Student: The target is an HPF/RaiA family ribosome-associated protein from Phycisphaerae bacterium.

Target sequence: MIRLEPGNVLLKPSHRRQLMSWMRRSQRLGNRLGAFDLTLSLHRSGRHYEASAQVRDSAGDFTCRSRKSRFQSALKDLAWSLSTRLHEQRRQAAG

Starting binder: SEEEKEFFLMFFLIMNVLKGYFKGAIEYEKKLKKLKKKKGKLSKKELKKEEKKIQKKSDKDLKKNFKKSVKKFDKMTKIFNKQ

In silico complex, binder last:
């Protein structure tokens, strides 16, 4: 399950439908590897963007955080941290 | 709104990154299973060499797939900024 926080973000119906479609497809792939829960958050704190990903996975639980002055930088940094952490945990579990 | 755009772009990037991760993890597990079936045919040294080769490929694929996701994200961000 993938969730956004805060959960009160207003989205256009078309964007919500597309997000739901992507979540279903990703959940089907993730189910082949076991239970997977992800909570994403993004907010502004002063002159910075703070992004986080909290993971509950069969290979382990963790949180990744990124704080950058630029929006795209915060998201790219978070995405890379998330990807590498999942990769390392899965590799260790498979061993 | 600006908040809606920011959350949509975050979701777009993360979903593409996760898709690449999941596909890579499934492929990695498949390759390890095939290698384990060769346990009786390969020495311990040969098994370790093949395992390291599979790990190296997996690491490389992770980086490659991430770069693809970032390219898609950059394109989507440009589209949204023109609105």

Tutor: All structures and binding changes here are computational predictions, not experimental observations.

Student: What do the binder substitutions E4->Q, D59->K and T77->V do?

Tutor: Predicted binding is essentially unchanged, so the starting design remains our reference. Q4 trades hydrogen bonds to target K12 and H15 for one to the L10 backbone. K59 loses the salt bridge to target R91, while V77 still meets target Q72.

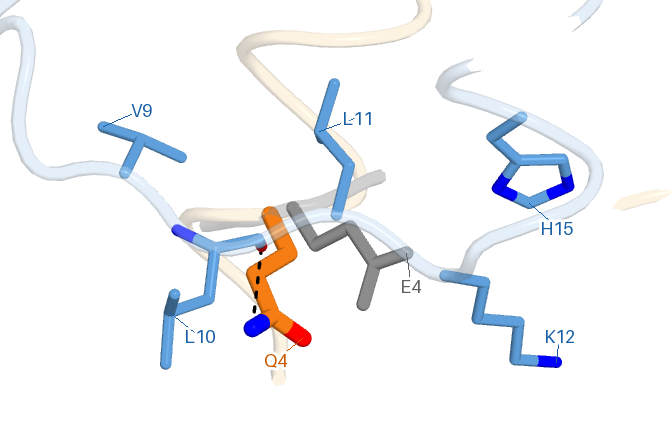
Binder E4->Q is shown, old side chain gray and new orange, with target L10, K12 and H15 in blue. Only one of the repeated predictions is pictured each time, with dashes for its possible hydrogen bonds; the text follows the consensus of the predictions, so the two can differ.

Student: How about F7->Y, Y28->M and V70->G?

Tutor: This mutant roughly matches the reference in silico and is set aside. Y7 adds hydrogen bonds to the target backbone at E5 and L42, and M28 leans on target R90 and R91, but G70 nearly loses target K76.

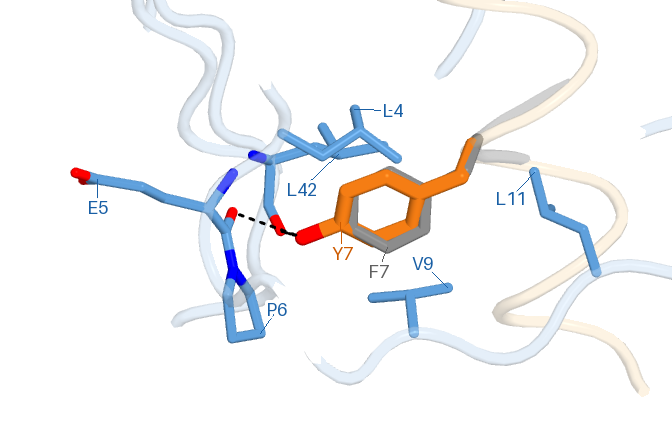
Binder F7->Y appears beside target L4, E5 and L42.

Student: And F7->Q, Q55->F and S58->Y?

Tutor: Predicted binding is improved, making this the reference. On the binder's second helix, S58 hardly reaches target H87, whereas Y58 lies against H87, R90 and R91. F55 keeps contact with target R91, and Q7 retains only target V9. The tyrosine plausibly helps, since aromatic rings suit histidine and arginine, but its effect is not isolated.

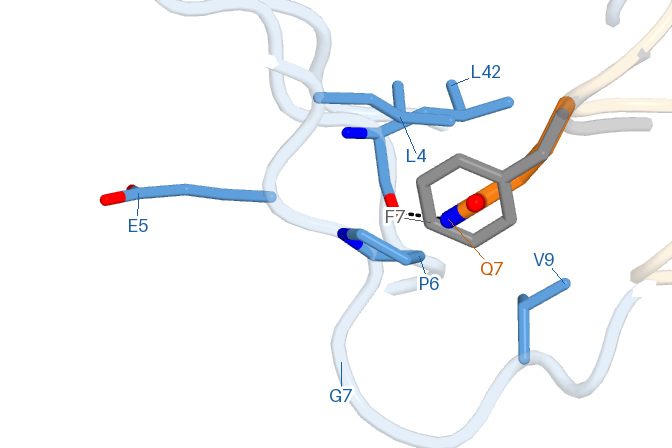
Binder F7->Q is drawn with target L4, V9 and L42.

Student: What comes of E4->Y with L13->S?

Tutor: Predicted binding stays about level, and the reference stands. Y4 gains a hydrogen bond to target H15, while the smaller S13 keeps target L75 but lets go of A79.

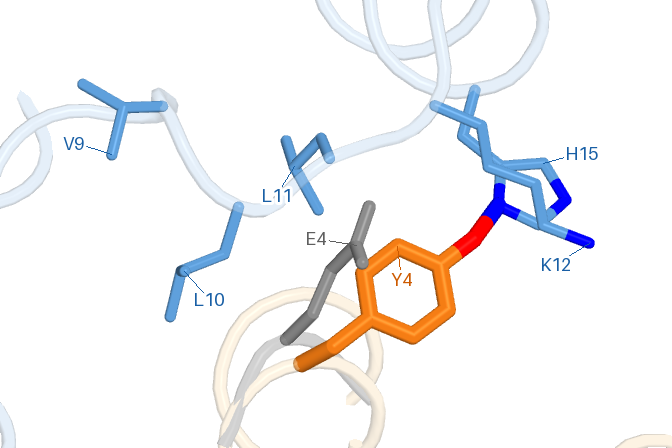
Binder E4->Y sits near target L10, K12 and H15.

Student: What about E3->Y, F11->V and I26->Q?

Tutor: The reference stays, as predicted binding is practically unchanged. Position 3 shifts from target V9 to L10. V11 holds target L4 and L19 but loses I2 and L40, and Q26 hydrogen-bonds to the backbone of target L29.

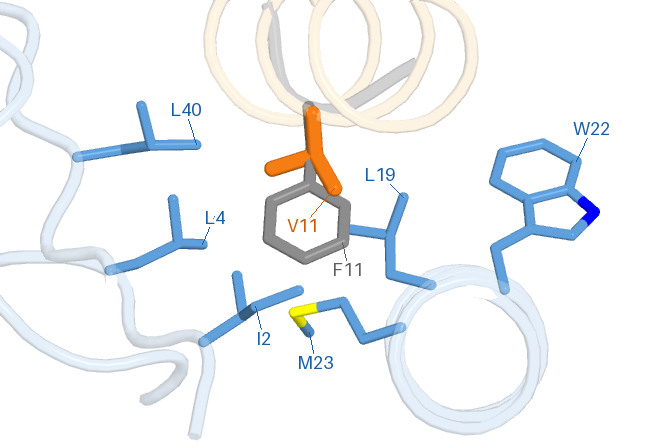
Binder F11->V is shown among target I2, L4, L19 and L40.

Student: How do L13->V, F22->E and F66->W fare?

Tutor: The mutant underperforms in silico and is dropped. F22, on the binder's first helix, nestles against target S26, L29, G30 and F36, whereas E22 meets L29 and R32. A carboxylate probably suits that largely nonpolar patch poorly. V13 also loses target L75, which may contribute, while W66 keeps target A79 and W80.

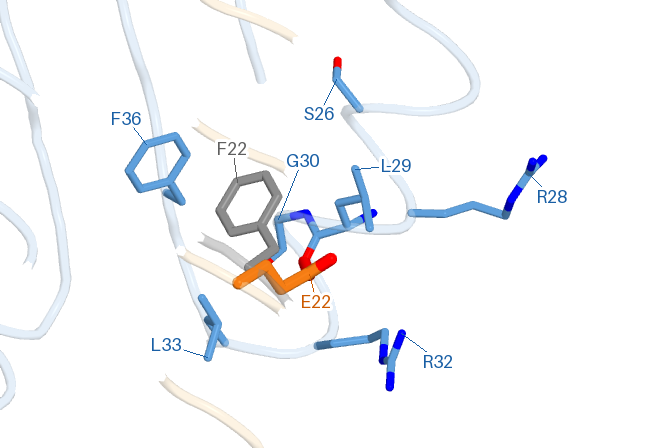
Binder F22->E appears with target L29, R32 and F36.

Student: And L9->I, F22->N and D59->N?

Tutor: Predicted binding is reduced, so none is kept. The small, polar N22 leaves the phenylalanine's patch and only grazes target R32. Neutral N59 keeps the hydrogen bond to target H87 but loses the R91 salt bridge. Either loss could matter, whereas I9 still contacts target F71.

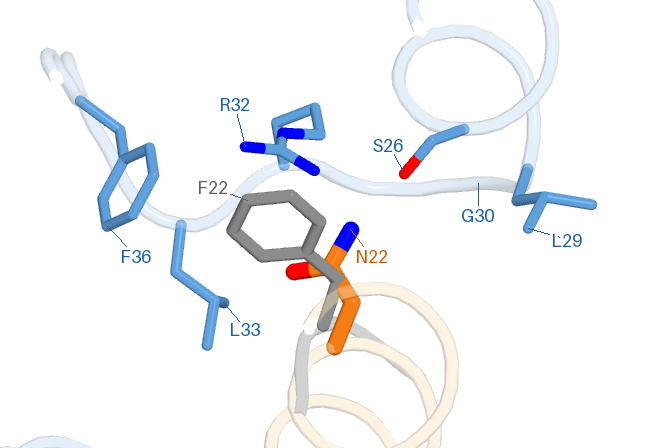
Binder F22->N is drawn beside target L29, R32 and F36.

Student: What happens with L9->R and F22->G?

Tutor: This pair underperforms the reference in silico and is discarded. R9 maintains contact with target F71, but G22 has no side chain to fill the space by target L29 and F36. Losing the ring is the likely common cause in these F22 mutants, though each carries other substitutions and also loses a hydrogen bond between binder Y21 and target D57.

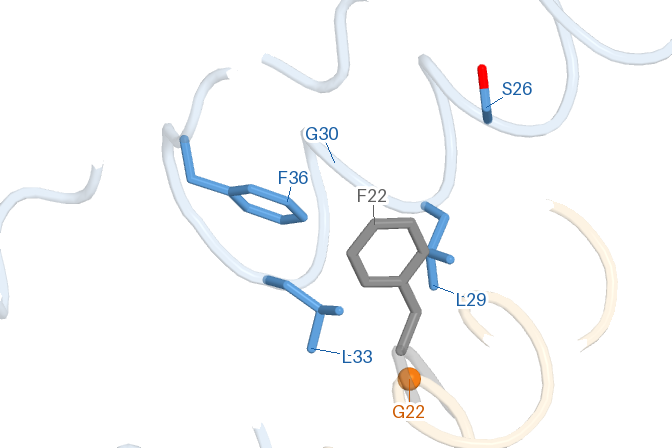
Binder F22->G is shown with target L29, G30 and F36.

Student: What about K19->Y and L62->Y?

Tutor: Predicted binding is about the same, leaving the reference in place. Y19 reaches target R25, S26 and L29, and Y62 adds target T84. The contacts don't explain why the extra coverage brings no gain.

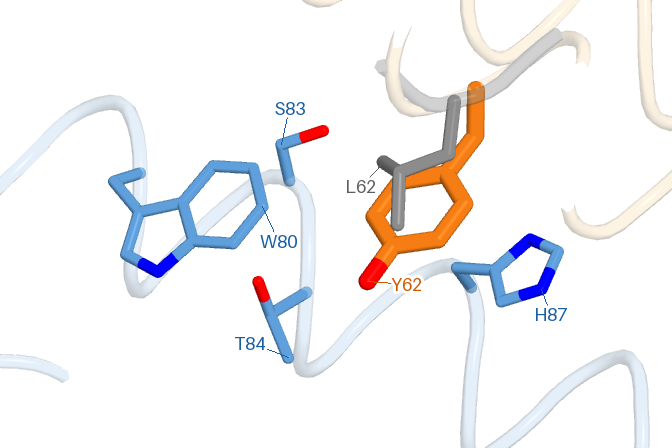
Binder L62->Y lies beside target W80, S83, T84 and H87.

Student: And M10->F with M15->N?

Tutor: This mutant outperforms the reference in silico and replaces it. On the first helix, F10 keeps methionine's contacts with target L4, L40, S41, L42 and L75, and extends to L78. N15 gives up target I2, stays against W22 and M23, and hydrogen-bonds to S26. Fuller packing in a leucine-rich pocket may help, as may pairing an amide with a hydroxyl, but their shares cannot be separated.

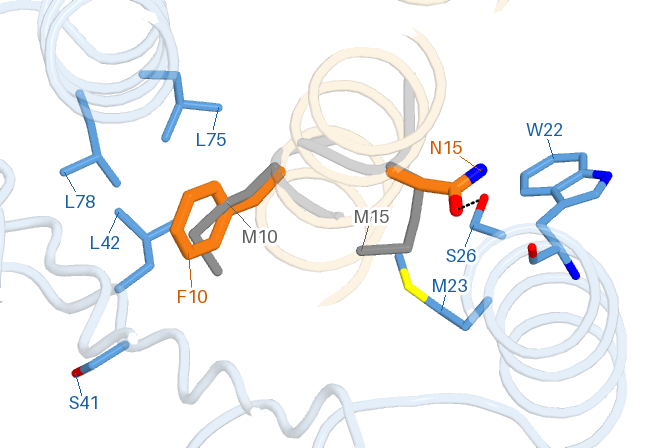
Binder M10->F and M15->N appear with target W22, S26, L75 and L78.

Student: What do E4->Q, Y58->S and L62->F give?

Tutor: They reduce predicted binding and are not carried forward. S58 loses target R90 and R91 and scarcely reaches H87, so the missing ring is a likely cause. However, Q4 also exchanges hydrogen bonds to target K12 and H15 for one to L10, and F62 adds target T84.

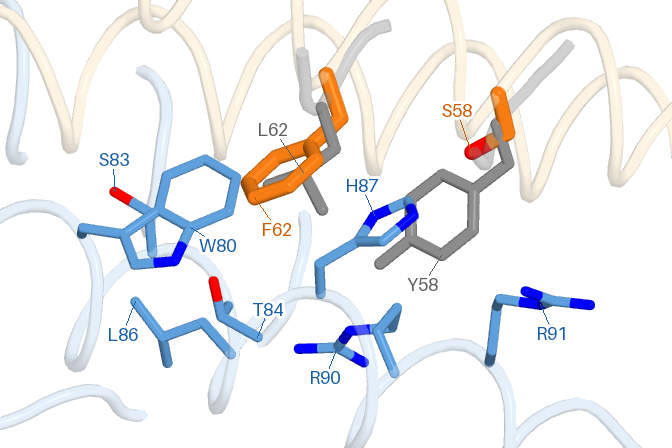
Binder L62->F and Y58->S are drawn with target W80, H87, R90 and R91.

Student: How about I26->W and Y58->Q?

Tutor: In silico the mutant underperforms, so the reference holds. Q58 touches target H87 but loses the hydrogen bond to its backbone, along with the R90 and R91 contacts. That again suggests the tyrosine matters, although W26 also loses target L29 and L33.

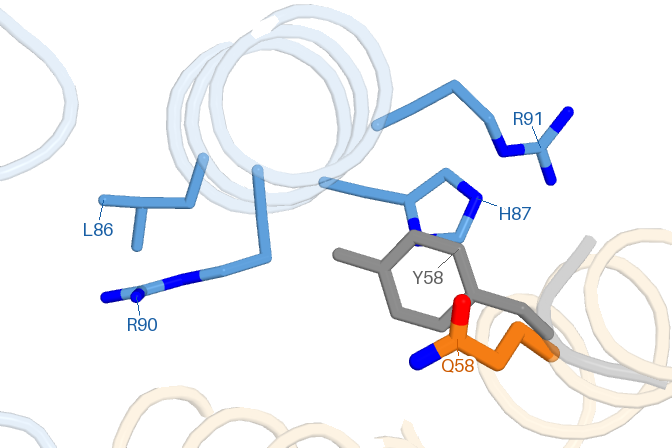
Binder Y58->Q is shown near target H87, R90 and R91.

Student: And N15->M, Y28->K and D59->E?

Tutor: Predicted binding is reduced, and the mutant is set aside. M15 contacts target I2 in place of W22, M23 and S26. K28 swaps tyrosine's packing against target R90, R91 and A94 for a backbone hydrogen bond, bringing positive charge near arginines. E59 keeps the salt bridge to target R91 but not the H87 hydrogen bond. Any of these could contribute.

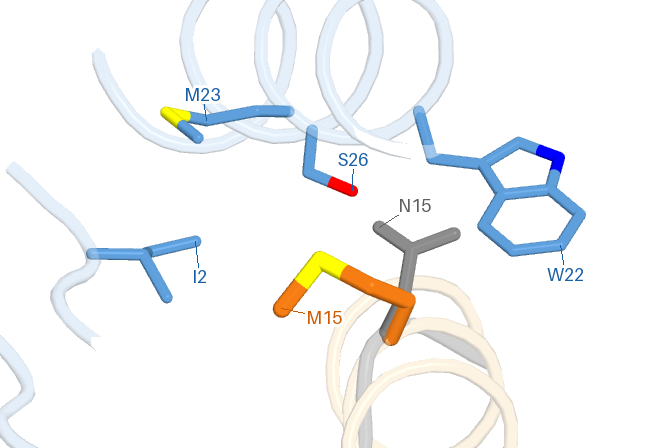
Binder N15->M appears among target I2, W22, M23 and S26.

Student: What follows from F11->V and L62->F?

Tutor: Predicted binding is virtually unchanged, and neither is adopted. V11 loses target L40 but retains L4, L19 and M23, so a smaller hydrophobic residue seems adequate. F62 again adds target T84.

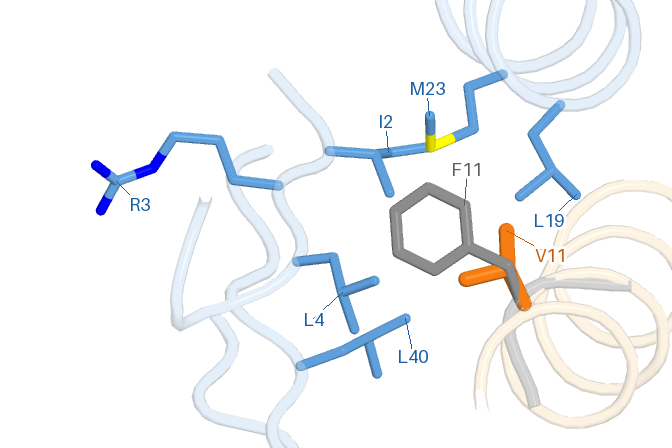
Binder F11->V is drawn beside target L4, L19, M23 and L40.

Student: What about E4->G, K19->Q and L62->F?

Tutor: The mutant is about level in silico, so the reference remains. G4 sheds hydrogen bonds to target K12 and H15, Q19 gains one to target S26, and F62 picks up target T84. Either binder E4 contributes little or the gains offset its loss.

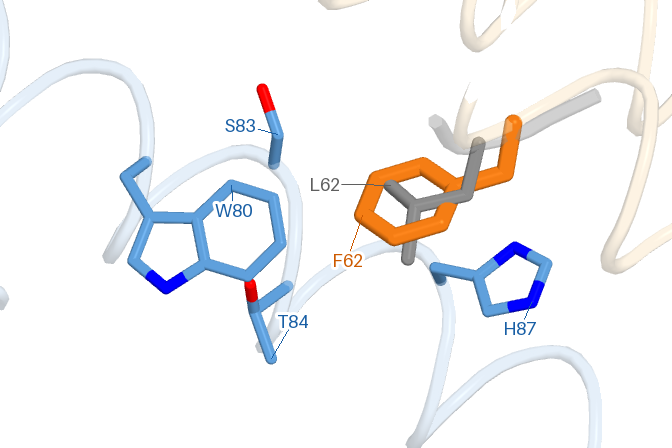
Binder L62->F is shown with target W80, S83, T84 and H87.

Student: And I14->L with F66->Y?

Tutor: Predicted binding is effectively unchanged, and the reference stays. L14 keeps target L40 and A79 but loses L82. Y66 preserves the ring's contacts with target A79 and W80, adding a hydrogen bond to the K76 backbone.

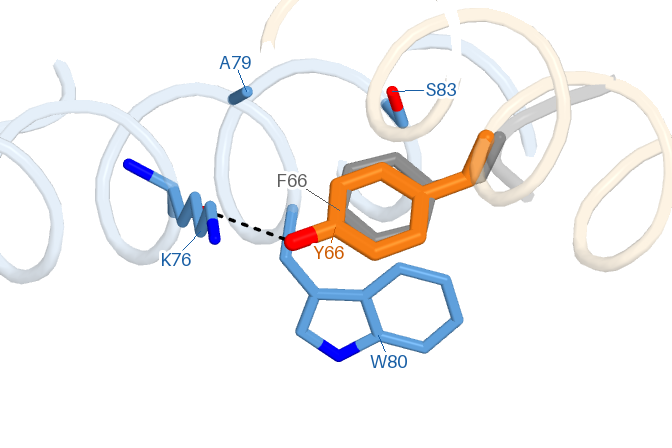
Binder F66->Y appears beside target K76, A79 and W80.

Student: Which design is best overall?

Tutor: The one carrying F7->Q, M10->F, M15->N, Q55->F and S58->Y. It outperforms the start in silico, with a confidently predicted interface.

Its sequence: SEEEKEQFLFFFLINNVLKGYFKGAIEYEKKLKKLKKKKGKLSKKELKKEEKKIFKKYDKDLKKNFKKSVKKFDKMTKIFNKQ

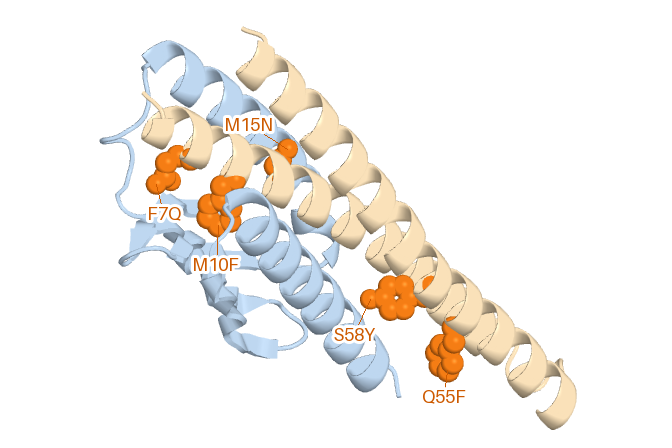
The final complex shows the target in pale blue and the binder in pale orange, with substituted side chains as orange spheres.

Student: So what does this target want from a binder?

Tutor: On the binder's first helix, the predictions favor F10 among the target's leucines, an amide at 15 near target S26, and F22 against target L29 and F36. On the second, they favor Y58 against target H87, R90 and R91, with D59 pairing with R91. Binder Y21's hydrogen bond to target D57 looks worth preserving, as most underperforming mutants lose it. All this is inferred from combined substitutions.

Binder positions 4, 11, 19 and 62 appear more tolerant, and extra contacts alone do not ensure improved predicted binding. The predictions argue against polar residues or glycine at 22, and against small or flexible polar replacements for the ring at 58.